# Reshaping a helical minibinder against SdhE

The target was SdhE from Burkholderiales, an assembly factor that helps attach FAD to succinate dehydrogenase.

Target sequence: MTPPAAPSALPPQGGAPSGPAEPDPRRLLGSTDLSRLKWRCRRGLLENDLFIERFFQRHEASLTNRHADGMAVLMDLADNDLLDLLLCRREPEGELHRPEVIEVLGMLRARPPASAPAAP

Starting binder, 78 residues: RRRRRRRRRRRRRLRRLRRRRFRRLRRRWRLFEEEYSEKYEALEETGDERAKERLFEAMQKIFRSFRRKVEEYIEDLQ

The two are predicted to dock like this:
Amino acid sequence: MTPPAAPSALPPQGGAPSGPAEPDPRRLLGSTDLSRLKWRCRRGLLENDLFIERFFQRHEASLTNRHADGMAVLMDLADNDLLDLLLCRREPEGELHRPEVIEVLGMLRARPPASAPAAP
Amino acid sequence: RRRRRRRRRRRRRLRRLRRRRFRRLRRRWRLFEEEYSEKYEALEETGDERAKERLFEAMQKIFRSFRRKVEEYIEDLQ
């Protein structure tokens, strides 16, 4: 549940508290944050939920705060707009043209196992 | 002059039938998702993290029963 017992070496005090500070974008999501993200990503549109389930199945052990930020932007979209992006019918534009959004969108689009277009 | 028009018309008909069947599946899933969302919101007020995890696992189990049909439908869209 918790990491193995480590010596109680307190981090330096006097810096910003851990609560209100922006989390390091490269830090892995803890289990509570991962669970919250999974719930937030439930849409009720079955097509989207397939892509989202596969995304977590493949990537959840390596998701970072930056991934969560990108997912949050996508999950604010209407269901049909999200589906168009997932099916590659549209590309991210405007406020969606952010590196963290583009990254998780690529991960959500997951390539079929039959071929890898980058192989040649 | 073979009838490519006939093949095209049959494909549109099949696509329409599959979409209609999938809409019923989609509506059924939405009802489950709404029920589980209400339960999740009630559990949020208790702070019971294990109950929330069990609820999510139950919801996922139901989704797995839909997954194959959803996968088939999505492959046809791509």
């Amino acid at each position: 549940m918790t990491p193995p017992a480590a010596p109680s070496a307190l981090p330096p005090q006097g810096g910003a508290p851990s609560g209100p500070a922006e989390p390091d974008p490269r830090r892995l999501l803890g289990s509570t944050d991962l669970s919250r993200l999974k719930w937030r990503c439930r849409r009720g549109l079955l097509e989207n939920d397939l892509f989202i389930e596969r995304f977590f199945q493949r990537h959840e052990a390596s998701l970072t705060n930056r991934h969560a930020d990108g997912m949050a932007v996508l999950m604010d979209l209407a269901d049909n707009d999200l589906l168009d992006l997932l099916l590659c019918r549209r590309e991210p534009e405007g406020e969606l043209h952010r590196p963290e959004v583009i990254e998780v969108l690529g991960m959500l689009r997951a390539r079929p196992p039959a071929s890898a277009p980058a192989a040649p | 002059r073979r009838r490519r028009r006939r093949r095209r018309r049959r494909r549109r008909r099949l696509r329409r039938l599959r979409r209609r069947r999938f809409r019923r599946l989609r509506r059924r899933w939405r009802l489950f998702e709404e029920e589980y969302s209400e339960k999740y919101e009630a559990l949020e007020e208790t702070g019971d993290e294990r109950a929330k995890e069990r609820l999510f696992e139950a919801m996922q189990k139901i989704f797995r029963s839909f997954r194959r049909k959803v996968e088939e439908y999505i492959e046809d869209l791509q």

The site on SdhE included a nonpolar patch (L46, L50 and F51) bordered by the acids E47, D49 and E53. A target loop carrying R42, G44 and L45 linked this patch to a helix displaying W39 beside the basic R36 and K38. The binder laid two helices across this surface.

All effects here were computed: each verdict came from a predicted structure of the complex, with nothing measured in an assay. Every mutant was made from the running best, initially the starting binder, and its mutations were carried forward only if it came out ahead. Residues belong to the binder unless marked as the target's.

## The leucine patch and the adjoining loop

Q60A+E71R came out far behind the starting binder in the prediction. On helix 2, Q60 had only grazed target R42, while E71 had rested against target L50. The mutant could not be placed reliably. An arginine at 71 may have been repelled by nearby target R54, though the two mutations were not separated.

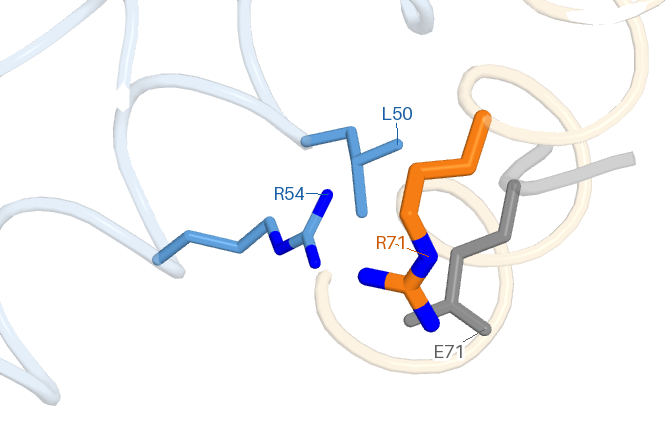
E71R overlaid on the earlier pose, with the old side chain gray, the new one orange, and target L50 and R54 blue. These views use one predicted model apiece and draw its polar contacts as dashes; the text counts only contacts that most of the models share.

F22H+E33M came out ahead in the prediction and became the running best. On helix 1, F22 had lain against target L46 and E47; histidine gave up L46 but hydrogen-bonded to E47. M33 kept the glutamate's contact with target G44 and also reached target R42. Elsewhere, L25, M59 and Y73 lost their packing against target L46, W39 and E47, respectively. A polar partner for the acid and a flexible nonpolar chain along the loop were both plausible gains, and neither could be credited alone.

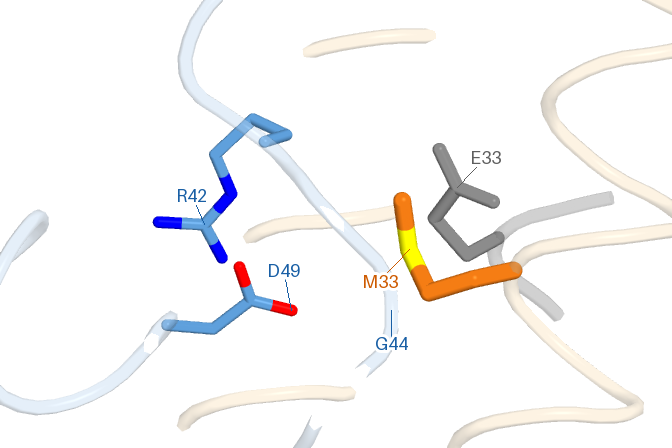
E33M beside target R42, G44 and D49.

With L25I+F63Q, the prediction fell far behind the new running best. L25 had merely brushed target L46, but F63 on helix 2 had covered target L46, D49, L50 and E53. No dependable arrangement emerged, and losing that broad aromatic surface seemed the likelier cause.

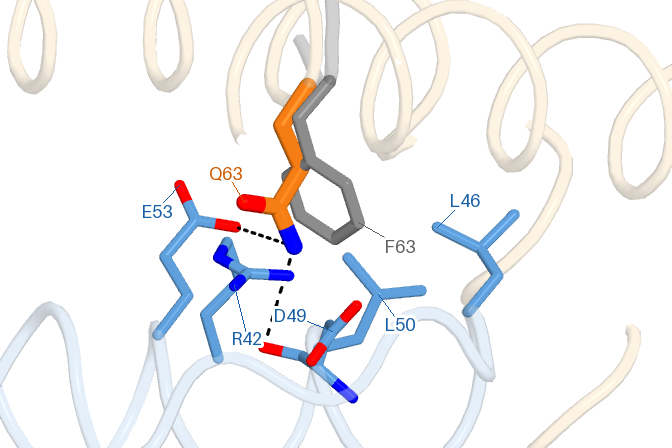
F63Q among target R42, L46, D49, L50 and E53.

## Along the face of helix 2

The prediction put F56R+E71R far behind. F56 had leaned on target K38 and W39; arginine lost the tryptophan and set a positive charge beside the lysine. R71 lost target L50 and found no stable partner. Helix 1 also changed, as H22 released target E47 and W29 left target G44. Charge repulsion and lost packing probably both contributed.

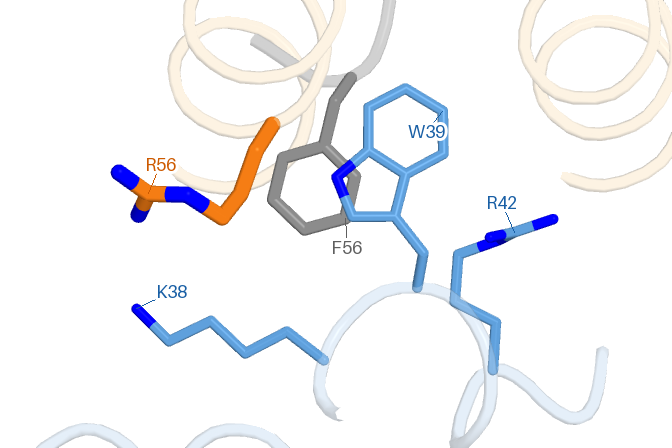
F56R beside target K38, W39 and R42.

F63H+I74T also came out far behind in the prediction. F63 had spanned the target's leucine pair, and I74 had nestled against target E47, L50 and F51. The mutant's position was uncertain. Both replacements were smaller and more polar, which presumably left the nonpolar patch poorly covered.

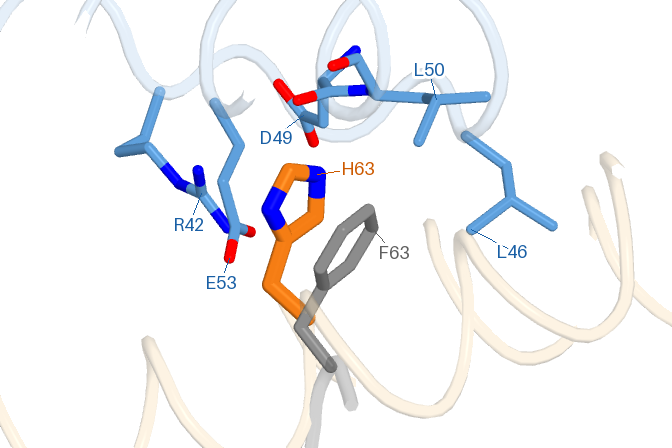
F63H overlaid on the earlier pose near target L46, D49, L50 and E53.

For M33I+F63Y, the predicted result was far behind the running best. Branched I33 kept target R42 but lost G44. Y63 still met target D49 and E53 and hydrogen-bonded to the backbone of target L50, yet no longer packed against either leucine. The new bond apparently could not repay the packing lost at the two positions.

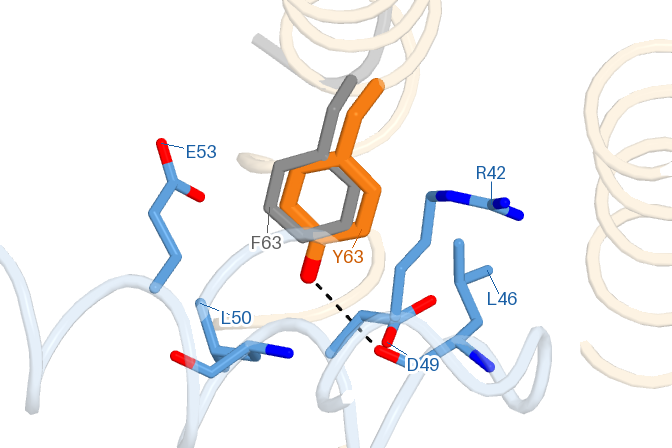
F63Y with target L46, D49, L50 and E53.

M59W+I74D landed far behind in the prediction. M59 had lain along target R42, and I74 against target E47, L50 and F51; the new contacts could not be established. Aspartate likely clashed in charge with target E47 while removing nonpolar cover, and tryptophan may have been too bulky at 59.

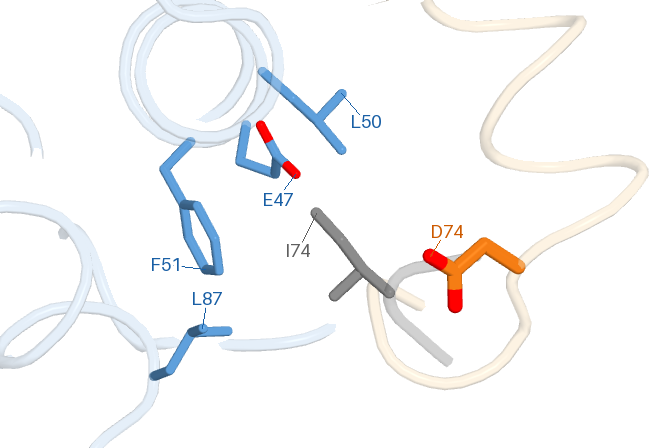
I74D overlaid on the earlier pose near target E47, L50, F51 and L87.

E71Y+Q78E came out far behind in the prediction. Y71 gave up packing on target L50 and only skimmed target R54 and P112. At the binder's tip, Q78 had lightly touched target L87 and R111, whereas E78 formed a salt bridge with that arginine. Exposed ion pairs compete with water, so this one may have offered little to offset the change at 71.

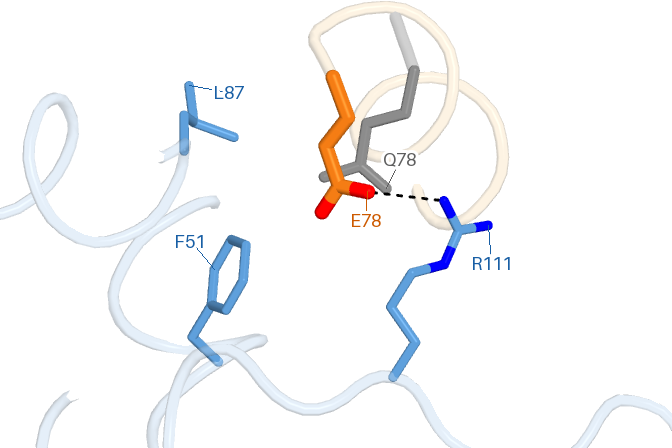
Q78E near target F51, L87 and R111.

## Around the target's tryptophan and the polar rim

In the prediction, Y40H+F63T trailed far behind. Y40 on helix 1 had packed against target W39, and F63 against the leucine patch. The mutant found no reliable placement, plausibly because two separate aromatic contacts had shrunk at once.

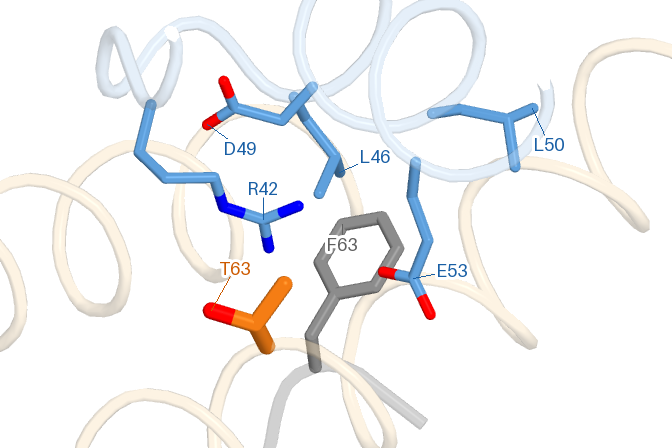
F63T overlaid on the earlier pose near target L46, D49, L50 and E53.

F56Y+Q60R came out ahead in the prediction, joining F22H+E33M in the running best. Y56 preserved the ring's contacts with target K38 and W39, and added packing and a hydrogen bond to target R42. Q60 had lacked a steady partner, but R60 formed a salt bridge with target E53, while R67 lost its own bridge to that acid. R60 also sat near the positive target K38 and R42. The new bonds appeared to outweigh these costs, although each mutation's share remained unknown.

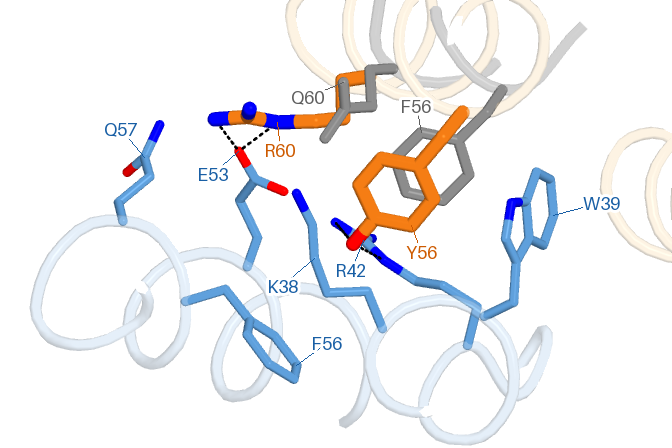
F56Y+Q60R with target K38, W39, R42 and E53.

The prediction left Y40A+Q78N far behind this running best. A40 still touched target W39, and N78, like the glutamine, only grazed target L87. K52 gained packing on target W39, while W29 lost target G44. These contacts hardly explained so large a drop, though a methyl group would cover much less tryptophan than a ring.

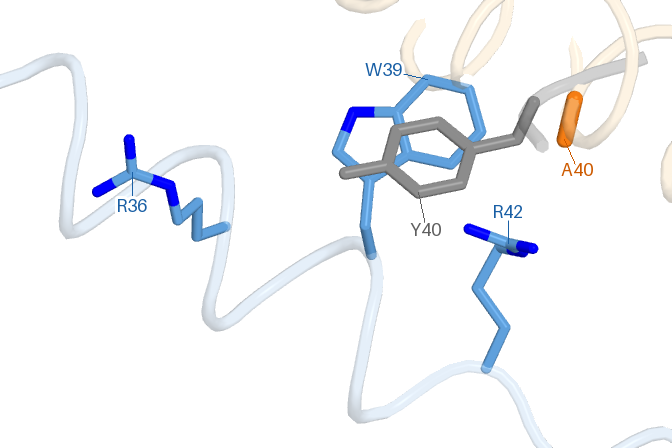
Y40A near target R36, W39 and R42.

R30Q+R67H came out behind in the prediction. R30 had faint contacts with target G44 and L45, and glutamine retained only the first. H67 stayed against target L50 but lost the arginine's hydrogen bond to target Q57, suggesting that reach mattered at this edge.

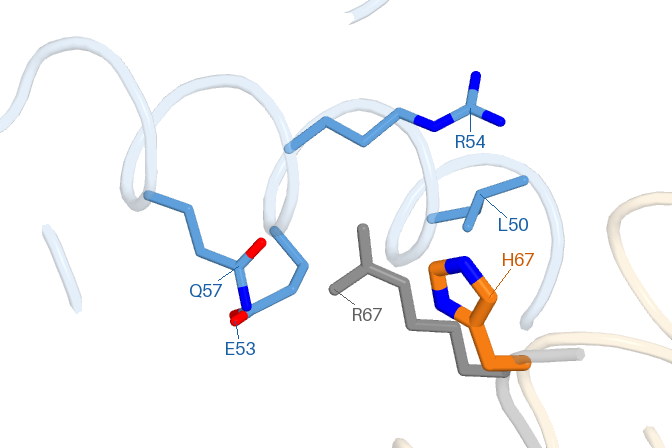
R67H beside target L50, E53, R54 and Q57.

M33N+E44K fell far behind in the prediction. M33 had lined target R42 and G44, and E44, further along helix 1, had formed a salt bridge with target R36. No trustworthy complex was obtained. Lysine would turn that attraction into repulsion, and the short, polar asparagine probably could not reproduce methionine's packing.

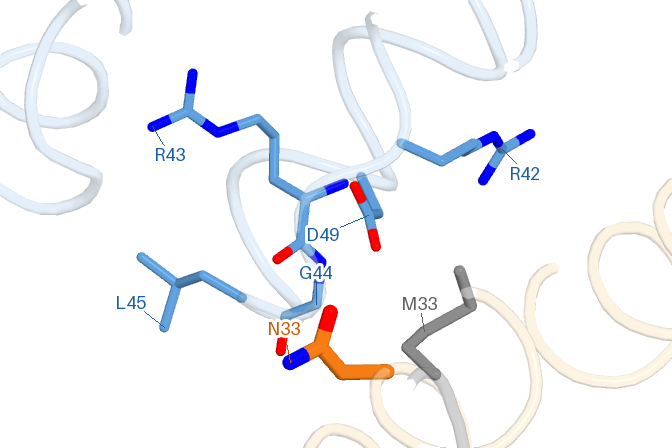
M33N overlaid on the earlier pose near target R42, G44, L45 and D49.

The prediction placed E49D+Y56M behind the running best. Shortening E49 removed its glancing contacts with target T32 and S35. M56 held target K38 and W39 but lost both packing and hydrogen bonding to R42. L55 also stopped packing on target W39, and R60 on target E53. Methionine seemed to do only part of tyrosine's job.

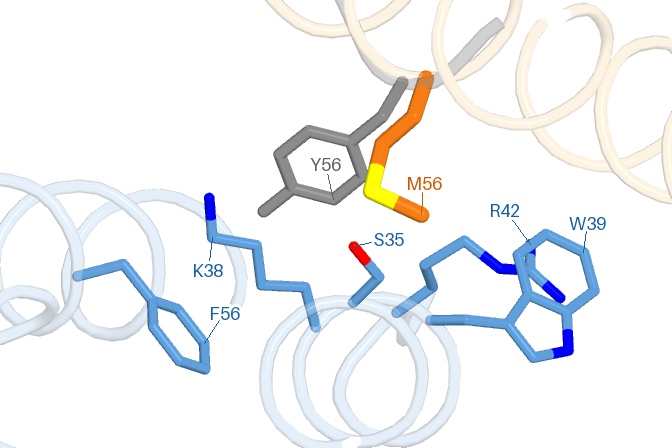
Y56M beside target S35, K38, W39 and R42.

## The leucine patch and its flanks

E49H+V70L came out far behind in the prediction. H49 lost the light contacts with target T32 and S35, while L70 met the same target residues as valine had: L46, E47 and L50. However, R60 lost packing on target E53, R67 its hydrogen bond to target Q57, and E71 its packing on target L50. The larger leucine may have wedged helix 2 away from the surface.

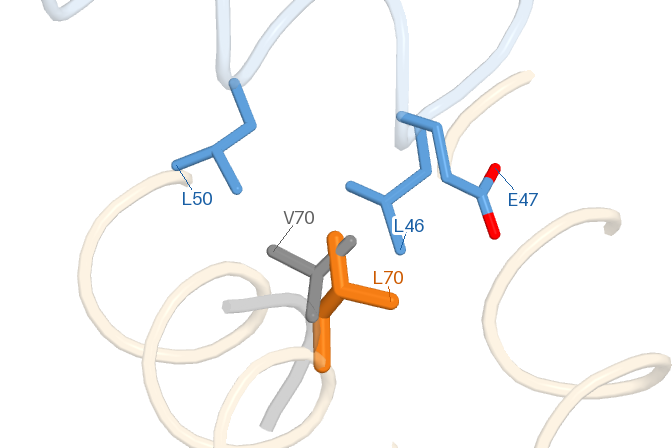
V70L against target L46, E47 and L50.

With K52V+R67T, the design came out behind in the prediction. K52 had made a backbone hydrogen bond with target W39, whereas valine only brushed target S35 and W39. T67 kept target L50 but, like histidine earlier, missed Q57. R26 gained packing on target L46 and E49 a hydrogen bond to target T32. These apparently did not offset the losses, which also included H22's bond to target E47 and the packing of V70 and I74 on target L50 and F51, respectively.

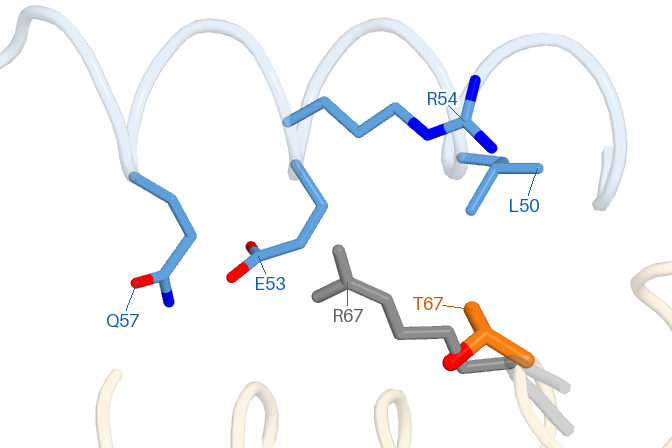
R67T beside target L50, E53, R54 and Q57.

M59A+E71K was far behind in the prediction. M59 had packed on target R42 and E71 on target L50, but the mutant's contacts were unresolved. Alanine removed most of a side chain, and lysine may have been repelled by target R54. Since neutral tyrosine at 71 had also accompanied a large drop, charge was perhaps only part of the explanation.

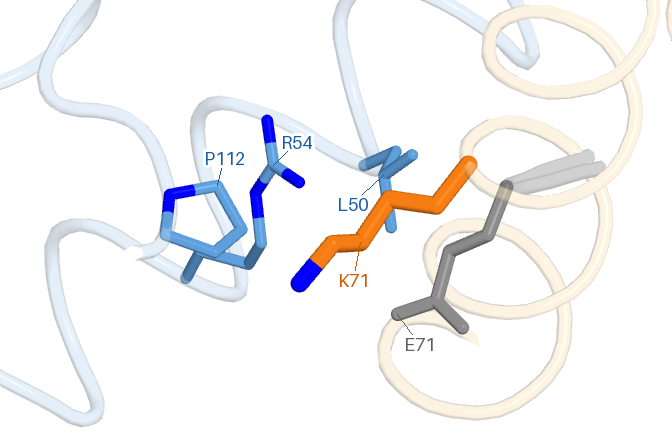
E71K overlaid on the earlier pose near target L50, R54 and P112.

F63Q+E71R came out far behind in the prediction. Both original residues had touched target L50, with F63 also covering target L46, D49 and E53. No convincing placement remained, consistent with earlier mutants that disturbed this patch.

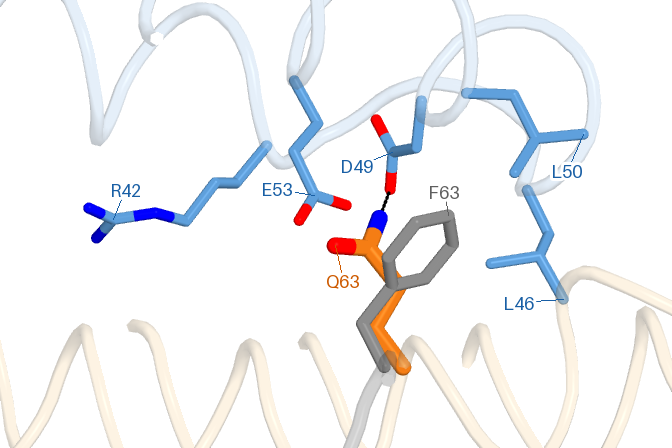
F63Q with target R42, L46, D49, L50 and E53.

## The whole interface

The best design overall carried F22H+E33M+F56Y+Q60R. It came out far ahead of the starting binder in the prediction, with a confidently modelled interface.

Final sequence: RRRRRRRRRRRRRLRRLRRRRHRRLRRRWRLFMEEYSEKYEALEETGDERAKERLYEAMRKIFRSFRRKVEEYIEDLQ

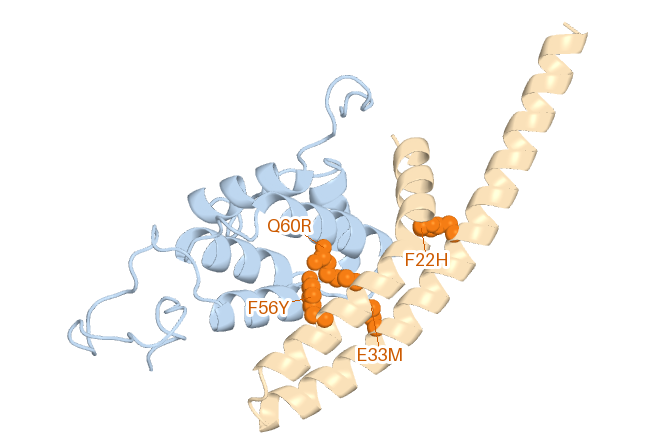
The final complex, with the target pale blue, the binder pale orange and the side chains that differ from the start as orange spheres.

The predictions favored closely fitted nonpolar cover over target L46, L50 and F51, supplied by F63, F66, V70 and I74. Every mutant that replaced F63 fell far behind, even with tyrosine. Around target W39, they favored rings at 40 and 56 alongside L55, with M33 and M59 lying against target R42. W29 linked target G44, L46 and D49.

Around this packing, the favored polar side chains reached specific partners: H22 and R26 to target E47, E44 to target R36, Y56 to target R42, R60 to target E53, and R67 to target Q57. Glutamate remained the preferred residue at 71, against target L50.

Because mutations came in pairs, these preferences were inferences. Taken together, the predictions argued against polar residues at 63 or 74, extra bulk at 70, shorter side chains at 40 or 67, and positive charge at 44, 56 or 71. They favored adding hydrogen bonds and salt bridges at the rim while keeping the central packing intact.